# Shaping a minibinder against the methyltransferase RlmH

A phenylalanine on a helix near the N terminus marks this site on an archaeal RlmH, the 23S rRNA (pseudouridine(1915)-N(3))-methyltransferase. The surrounding helices and loops offer a mixture of hydrophobic and charged side chains to a 73-residue minibinder.

Target sequence: MMIRIFAIGKVRQSFVRSGMDEYLKRLTKYAKVEYKEVNSFGKLKGFVIALDENGKNFTSEKFASFIKKNTMDNKDVTFVIGEAEGLPKDVVKNADAVISLSSMTFPTQLVRLVFLEQLYRAFTIVKGEKYHK

Starting binder: GRMTEADKARVRARAREYMRELRPDADLSRYTFKIQPFPFDGRLHYAMLVRDPDGEFYSLLPVFRDHTLEVFH

Folding the sequences together gives this model.
Amino acid sequence: MMIRIFAIGKVRQSFVRSGMDEYLKRLTKYAKVEYKEVNSFGKLKGFVIALDENGKNFTSEKFASFIKKNTMDNKDVTFVIGEAEGLPKDVVKNADAVISLSSMTFPTQLVRLVFLEQLYRAFTIVKGEKYHK
Amino acid sequence: GRMTEADKARVRARAREYMRELRPDADLSRYTFKIQPFPFDGRLHYAMLVRDPDGEFYSLLPVFRDHTLEVFH
């Protein structure tokens, strides 16, 4: 099971980077994880899920069900996260699914942090496991 | 604007509620909940830094511009 997370722009705050690194580490219990900060997206592999403000919103339980279904049906899942101006329209249009975080009035570095935490939580729900420690 | 003491109390209370959802089995009085200011793009933002009883990083949660803490509900 492979999860790729590609985000436009660099996280520059060290404590945000540390939080992201911890969530990425926790995710490795459930999947092989590739995280990259890019300037643009090349050819995207696997089942592509775009984060966009116009995407589908979820409760934590519904998001866990969404993750369960898509990780059962696909061995490669790629999440793409844009910058302040969002993702290029063609990336969103060509994605296999489009999802949204609930409130979008925070810096793009925190979007990634929130997403990673919620993805980890989704896997703990899917597996019926206790949240870390 | 800058967080008032009432804002801080509300954000800490919401963070404890979220942690209770994640860890119904944990003694949250042993965790620390620090509101961490950070500058970004010429603006002051806030995040909730949660540390475990050993003082190790546990969670970093965003505080929004309206001084709330929200994730998936």

Every structure here is predicted, and every outcome comes from scoring a modelled interface rather than from a measurement. Each mutant is made from, and compared with, the best design so far, called the reference. Replacements are always in the binder, and target residues are identified as such.

## The binder's helix, strands and C-terminal loop

The first mutant combines Leu22Val and Asp52Glu. Leu22, on the binder's helix, rests against target Arg121 and Tyr131, while the loop residue Asp52 has no stable partner. Predicted binding is greatly reduced, and the mutant has no reliable position on the target. Valine is shorter than leucine and less suited to a helix, which may matter, but the two replacements cannot be separated.

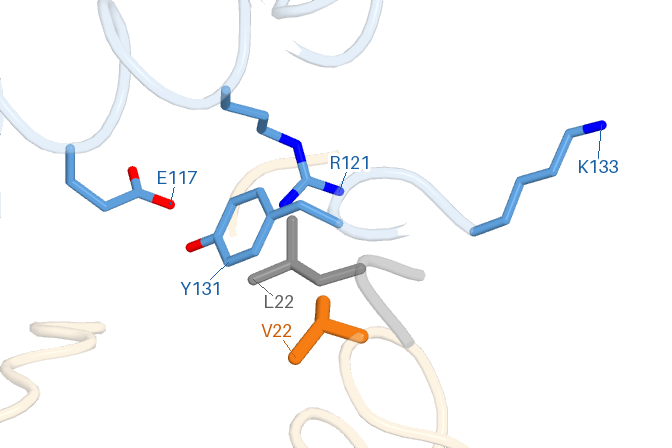
Leu22Val beside target Glu117, Arg121, Tyr131 and Lys133, with the old side chain gray, the new one orange and the target's residues blue. Only one of the repeated predictions is pictured each time, with dashes for its possible hydrogen bonds; a bond that most other predictions lack is treated as absent in the text.

Val71Lys and Phe72Gln alter the C-terminal loop. Val71 grazes target Ser102 and Gln118, whereas Phe72 nestles among target Thr59, Ser60, Phe63, Leu101 and Gln118. The pair scores far below the reference. No convincing complex forms, plausibly because polar side chains replace hydrophobic ones where the loop meets the target.

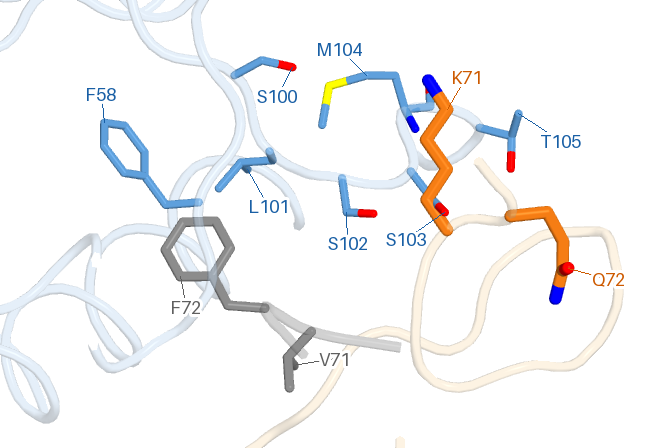
Phe72Gln and Val71Lys, overlaid on the reference pose, near target Phe58, Leu101, Ser102 and Met104.

Gln36Met and Ala47Glu lie on neighbouring strands facing target Phe15, which Gln36 leans on and Ala47 only brushes. Together they are predicted to be strongly deleterious, and the binder's placement becomes uncertain. Burying a carboxylate beside a phenyl ring is a likely cost, although methionine may contribute.

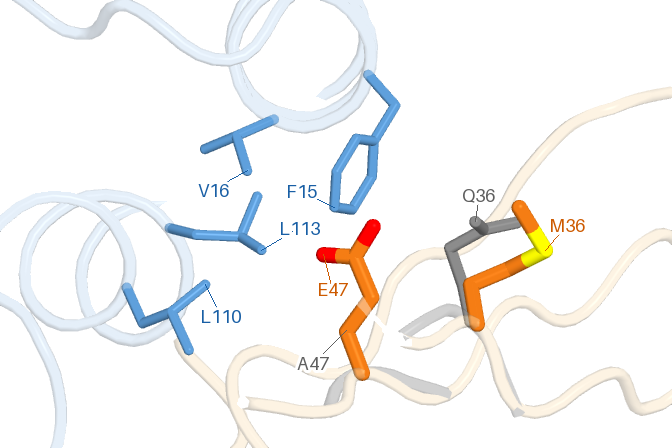
Ala47Glu and Gln36Met, overlaid on the reference pose, with target Phe15, Val16, Leu110 and Leu113.

Phe64Val changes a loop residue that lies against target Phe106. This replacement alone is predicted to weaken binding sharply, leaving no dependable model of the complex. A short side chain that branches close to the backbone may fail to reach the target ring or to support the loop.

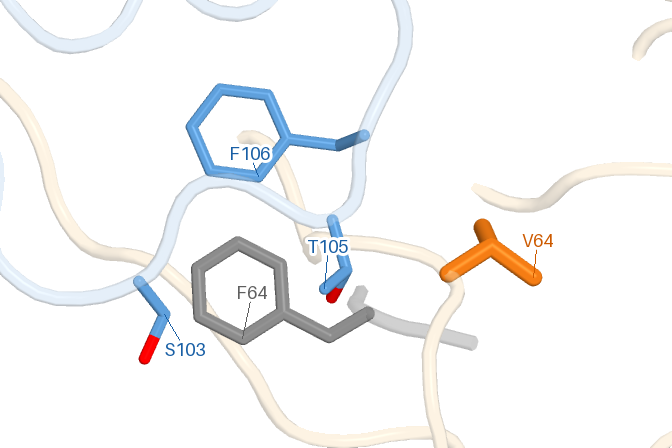
Phe64Val, overlaid on the reference pose, with target Ser103, Thr105 and Phe106.

## Along the target's helices

Leu60Val is paired with Glu70Leu. Leu60 touches target Phe15, Val16 and Leu113, and its backbone hydrogen-bonds to target Tyr23; Glu70 makes no lasting contact. Predicted binding is essentially unchanged, and the starting design remains the reference. Val60 keeps target Tyr23 and Leu113 as partners, while Leu70 reaches target Phe106. Packing gained in one place may offset packing lost in another.

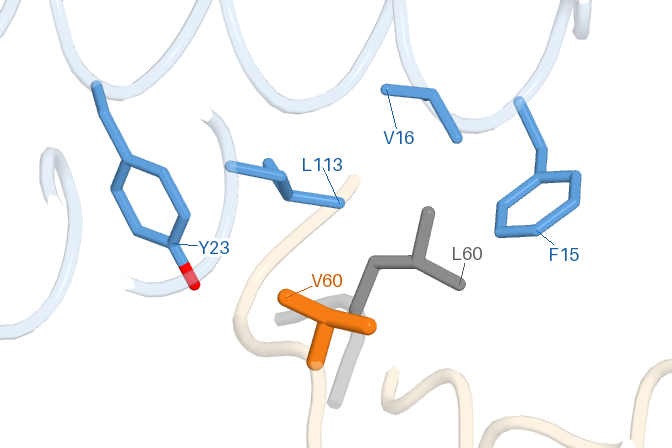
Leu60Val among target Phe15, Val16, Tyr23 and Leu113.

Leu22Phe enlarges the helix residue that meets target Arg121 and Tyr131. The mutant is inferior by the score. Phenylalanine touches the same residues, so the contacts do not explain the decline.

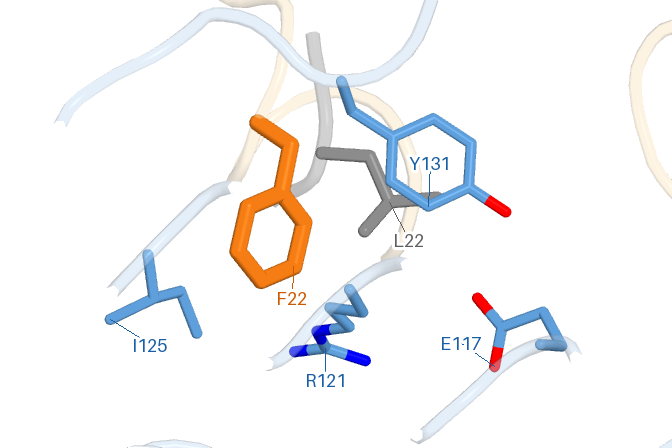
Leu22Phe near target Glu117, Arg121, Ile125 and Tyr131.

Phe57Leu and Phe64Leu exchange two loop rings for leucines. Phe57 sits against target Gly19 and Glu22, and Phe64 against target Phe106. Predicted binding is greatly improved, and both replacements enter the reference.

The binder shifts, and Leu57 settles against target Gly19, Tyr23 and Leu113, with its backbone hydrogen-bonded to target Glu22, Tyr23 and Arg26. Leu64 only skims target Thr105 and Phe106. Binder Ala47 and Leu49 close on target Phe15, while the binder's helix loses contacts, including the salt bridge from Glu21 to target Arg121. Leucine may fit the space over the target's glycine better than a ring does, though neither replacement is tested alone.

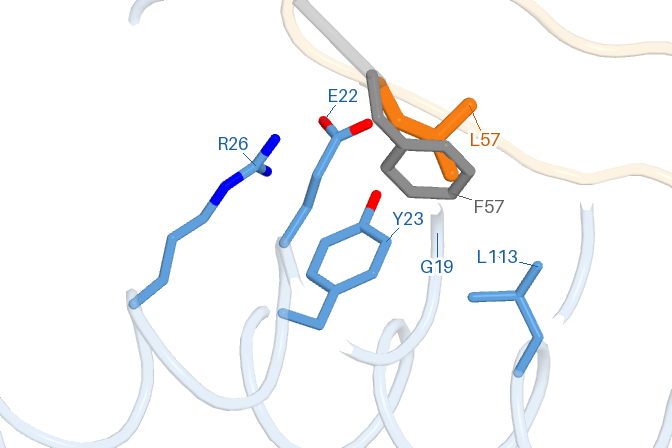
Phe57Leu, with the old binder overlaid on the new pose, beside target Gly19, Glu22, Tyr23, Arg26 and Leu113.

Phe38Gln changes a first-strand residue surrounded by target Gln13, Phe15, Pro107 and Leu110. It scores far below the new reference, with no trustworthy bound arrangement. An amide is probably a poor substitute for a broad nonpolar ring in this largely hydrophobic patch.

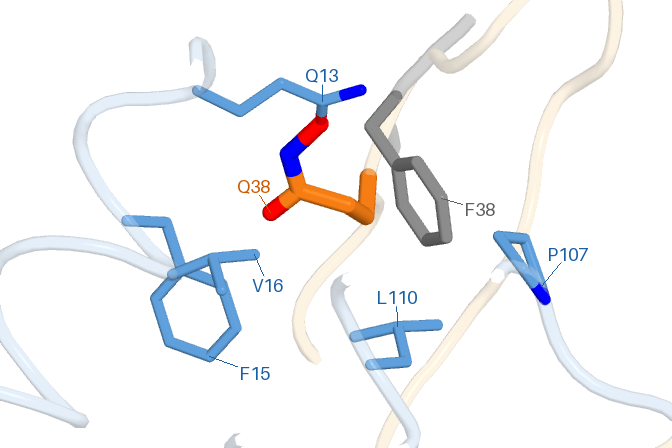
Phe38Gln with target Gln13, Phe15, Val16, Pro107 and Leu110.

Asp52Ser accompanies Leu57Tyr. Asp52 lightly touches target Lys133, while Leu57 occupies the space by target Gly19, Tyr23 and Leu113. The combination is predicted to weaken binding severely. Ser52 has no regular partner, and Tyr57 lies against target Tyr131 instead of the helices. Together with the earlier phenylalanine, this suggests that an aromatic ring is too bulky for leucine's niche.

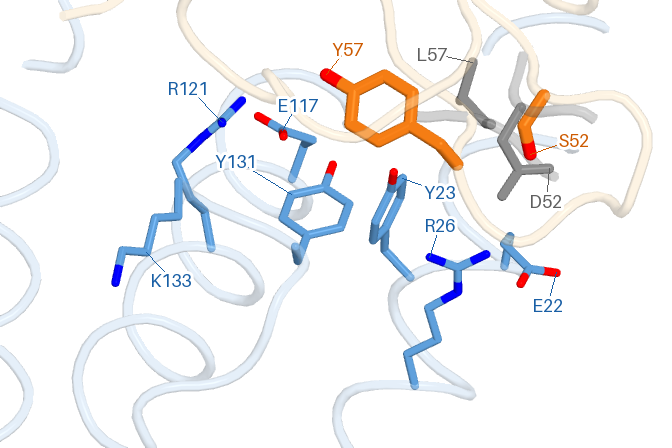
Leu57Tyr and Asp52Ser with target residues including Tyr23, Arg26, Tyr131 and Lys133.

Ser59Asp and Glu70His replace residues that hydrogen-bond to target Glu117 and Ser102, respectively. The mutant is markedly inferior by the score. His70 keeps its bond and adds contact with target Met104. Asp59 forms a salt bridge with target Arg121 but also sits close to the negative charge of target Glu117, and binder Leu57 loses part of its packing. Repulsion between the carboxylates is a plausible cause.

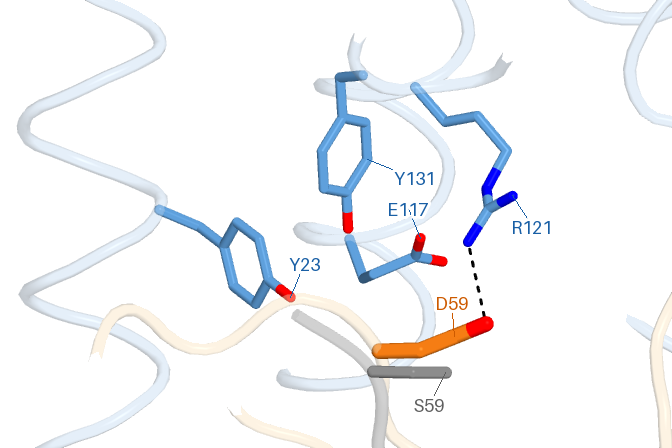
Ser59Asp near target Tyr23, Glu117, Arg121 and Tyr131.

Next come Phe38Leu and Glu56Met. Phe38 covers the patch around target Phe15 and Pro107, and Glu56 forms salt bridges with target Arg26 and Lys133. Predicted binding is steeply reduced, and the complex cannot be modelled with confidence. The smaller hydrophobic surface, the missing charge or both could be responsible.

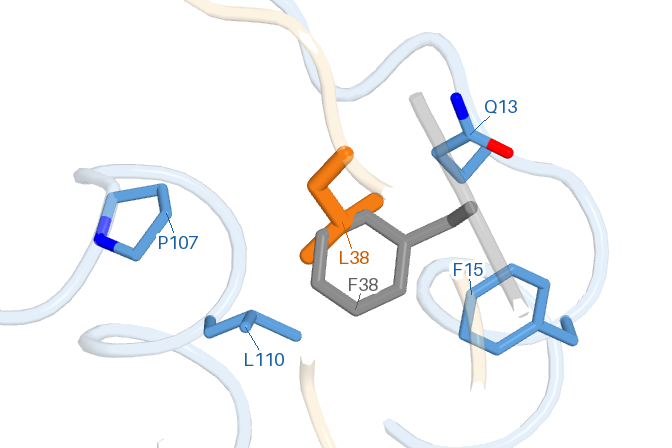
Phe38Leu with target Gln13, Phe15, Pro107 and Leu110.

## Around the rim of the site

Leu49Ile alters a strand residue touching target Phe15, and His73Ser alters the final residue, whose backbone bonds to that of target Ser60. This mutant scores below the reference. Ile49 makes only faint contact with the ring, and Ser73 loses the backbone bond. The binder's helix regains links to target Glu117 and Arg121, but the salt bridge from binder Arg51 to target Glu22 disappears. The losses seem to outweigh the gains.

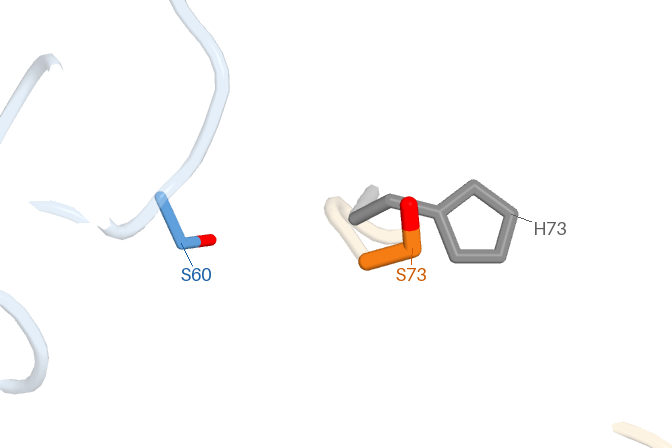
His73Ser beside target Ser60.

Tyr58Val shortens a third-strand residue whose side chain lies on target Tyr131 and bonds to that residue's backbone. The backbone of Tyr58 also bonds to target Tyr23 and Tyr131. The replacement is predicted to be beneficial and is carried forward. Val58 retains only its backbone bond to target Tyr131, so the contacts do not account for the gain. Valine's preference for strands is one possible explanation.

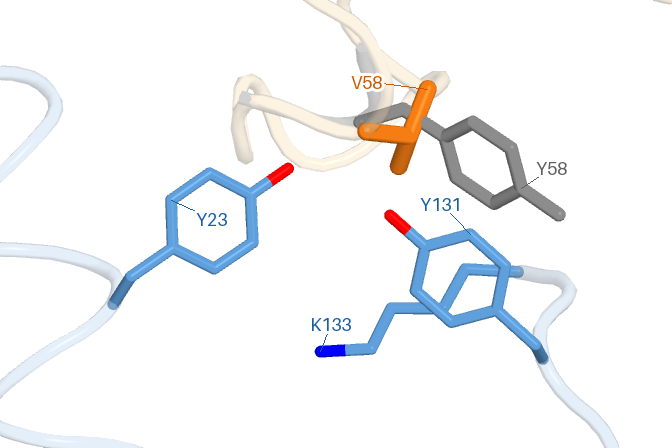
Tyr58Val with target Tyr23, Tyr131 and Lys133.

Tyr18Asp changes a helix residue that now hydrogen-bonds to target Arg121. It is predicted to be highly deleterious. Although aspartate could in principle pair with arginine, Asp18 makes no persistent contact. It is probably too short to span the gap.

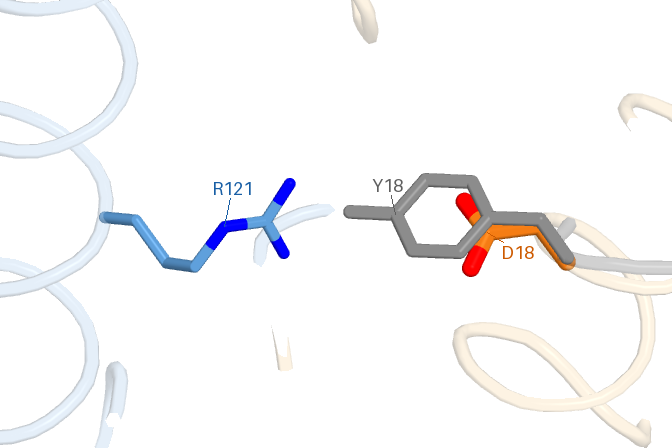
Tyr18Asp beside target Arg121.

## The surface around target Pro107 and Leu110

Phe40Glu is combined with Glu70Leu. Phe40 rests on target Pro107 and Gln109, and Glu70 hydrogen-bonds to target Ser102. The pair is predicted to strengthen binding, and this mutant becomes the reference.

Glu40 preserves the packing and adds hydrogen bonds to the backbone and side chains of target Thr108 and Gln109. These residues begin a helix, where free backbone NH groups tend to welcome a carboxylate. Leu70 meanwhile lies against target Met104 and Phe106. Both environments look suitable, but the credit cannot be divided, since the earlier Glu70Leu mutant also carried a second replacement.

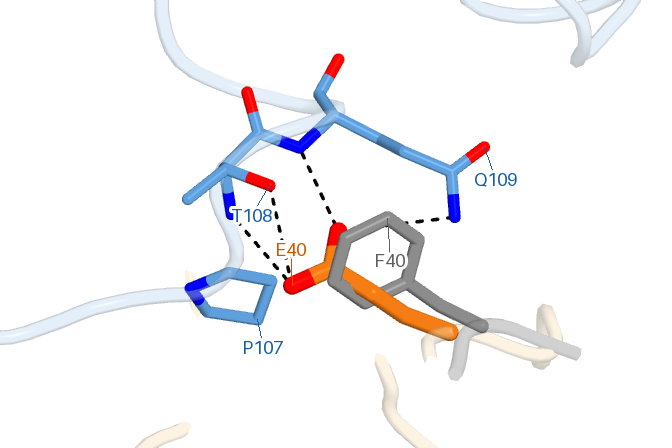
Phe40Glu with target Pro107, Thr108 and Gln109.

Leu22Asn and Ala47Tyr change residues that now touch target Tyr131 and Leu110, respectively. The mutant scores far below the reference. Asn22 merely brushes target His132 and Lys133. Tyr47 reaches target Phe15, Leu110 and Leu113, but binder Leu49 leaves target Phe15, and binder Glu40 loses a bond to target Gln109. The large ring may displace its neighbours, and losing leucine may add to the cost.

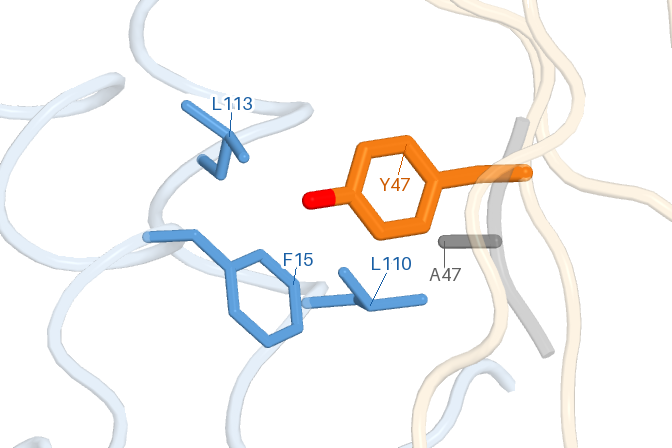
Ala47Tyr among target Phe15, Leu110 and Leu113.

Tyr18Arg and Phe38Ile replace the hydrogen-bond partner of target Arg121 and the ring spanning target Gln13, Phe15, Pro107, Gln109 and Leu110. Predicted binding is much reduced. Arg18 finds no steady partner, and Ile38 reaches only target Phe15 and Leu110. Either loss could matter, as the single replacements at both positions suggest.

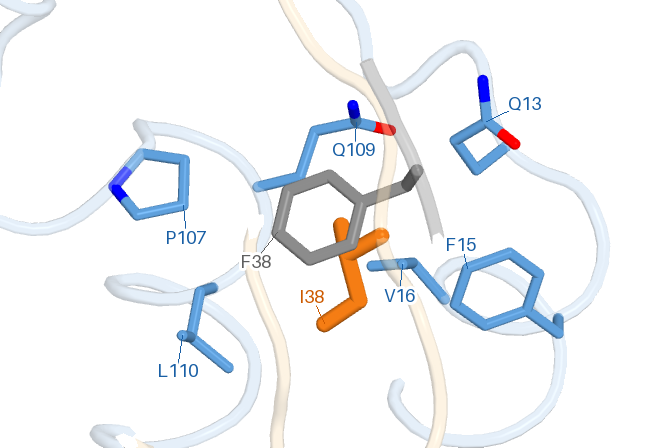
Phe38Ile with target Gln13, Phe15, Val16, Pro107, Gln109 and Leu110.

Arg51Trp comes with Pro62Ser. Arg51 forms a salt bridge with target Glu22, and Pro62 fits against target Phe106, Leu110 and Val114. The result is far inferior by the score. Trp51 has no consistent contact, and Ser62 keeps only target Phe106. The mutant gives up both a charge pair and nonpolar packing, and each may contribute.

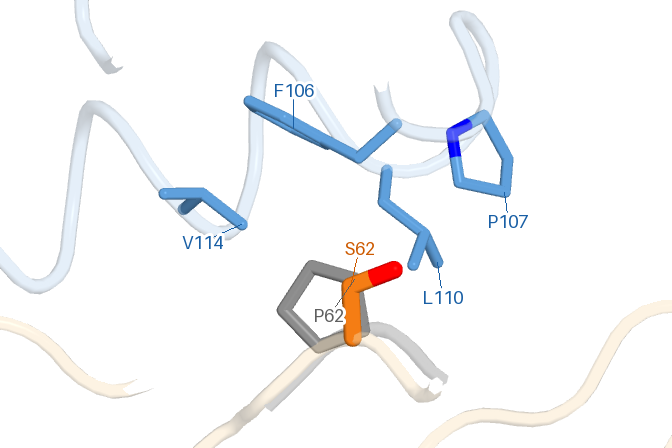
Pro62Ser near target Phe106, Pro107, Leu110 and Val114.

## The interface as a whole

The best design overall carries Phe40Glu, Phe57Leu, Tyr58Val, Phe64Leu and Glu70Leu. It scores far above the starting binder, and its interface is predicted with confidence.

Final binder: GRMTEADKARVRARAREYMRELRPDADLSRYTFKIQPFPEDGRLHYAMLVRDPDGELVSLLPVLRDHTLLVFH

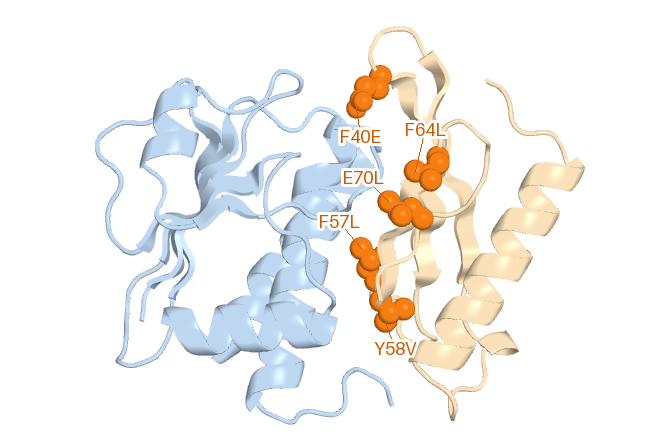
The final complex, with the target pale blue, the binder pale orange and the side chains that differ from the start as orange spheres.

The predictions favor a closely fitted hydrophobic centre. Binder position 38 does best with phenylalanine against target Phe15, Pro107 and Leu110. Mutants with paired replacements point, less directly, to leucine at 57 over target Gly19, a small residue at 47, leucine at 49, proline at 62 and phenylalanine at 72. Valine is preferred to tyrosine at 58, leucine leads the residues tried at 22, and leucines are accommodated at 64 and 70 near target Phe106.

Around that centre, the predictions favor polar groups that reach a specific partner. Binder Tyr18 meets target Arg121, and binder Glu40 caps the target helix at Thr108 and Gln109. Binder Arg51 and Glu56 pair with target Glu22 and Arg26, respectively.

They argue most directly against glutamine at binder position 38, aspartate at 18, valine at 64 and phenylalanine at 22. With the caution due to paired replacements, they also suggest avoiding aromatic bulk at 47 or 57, a polar residue at 72, and negative charge beside target Phe15 or Glu117.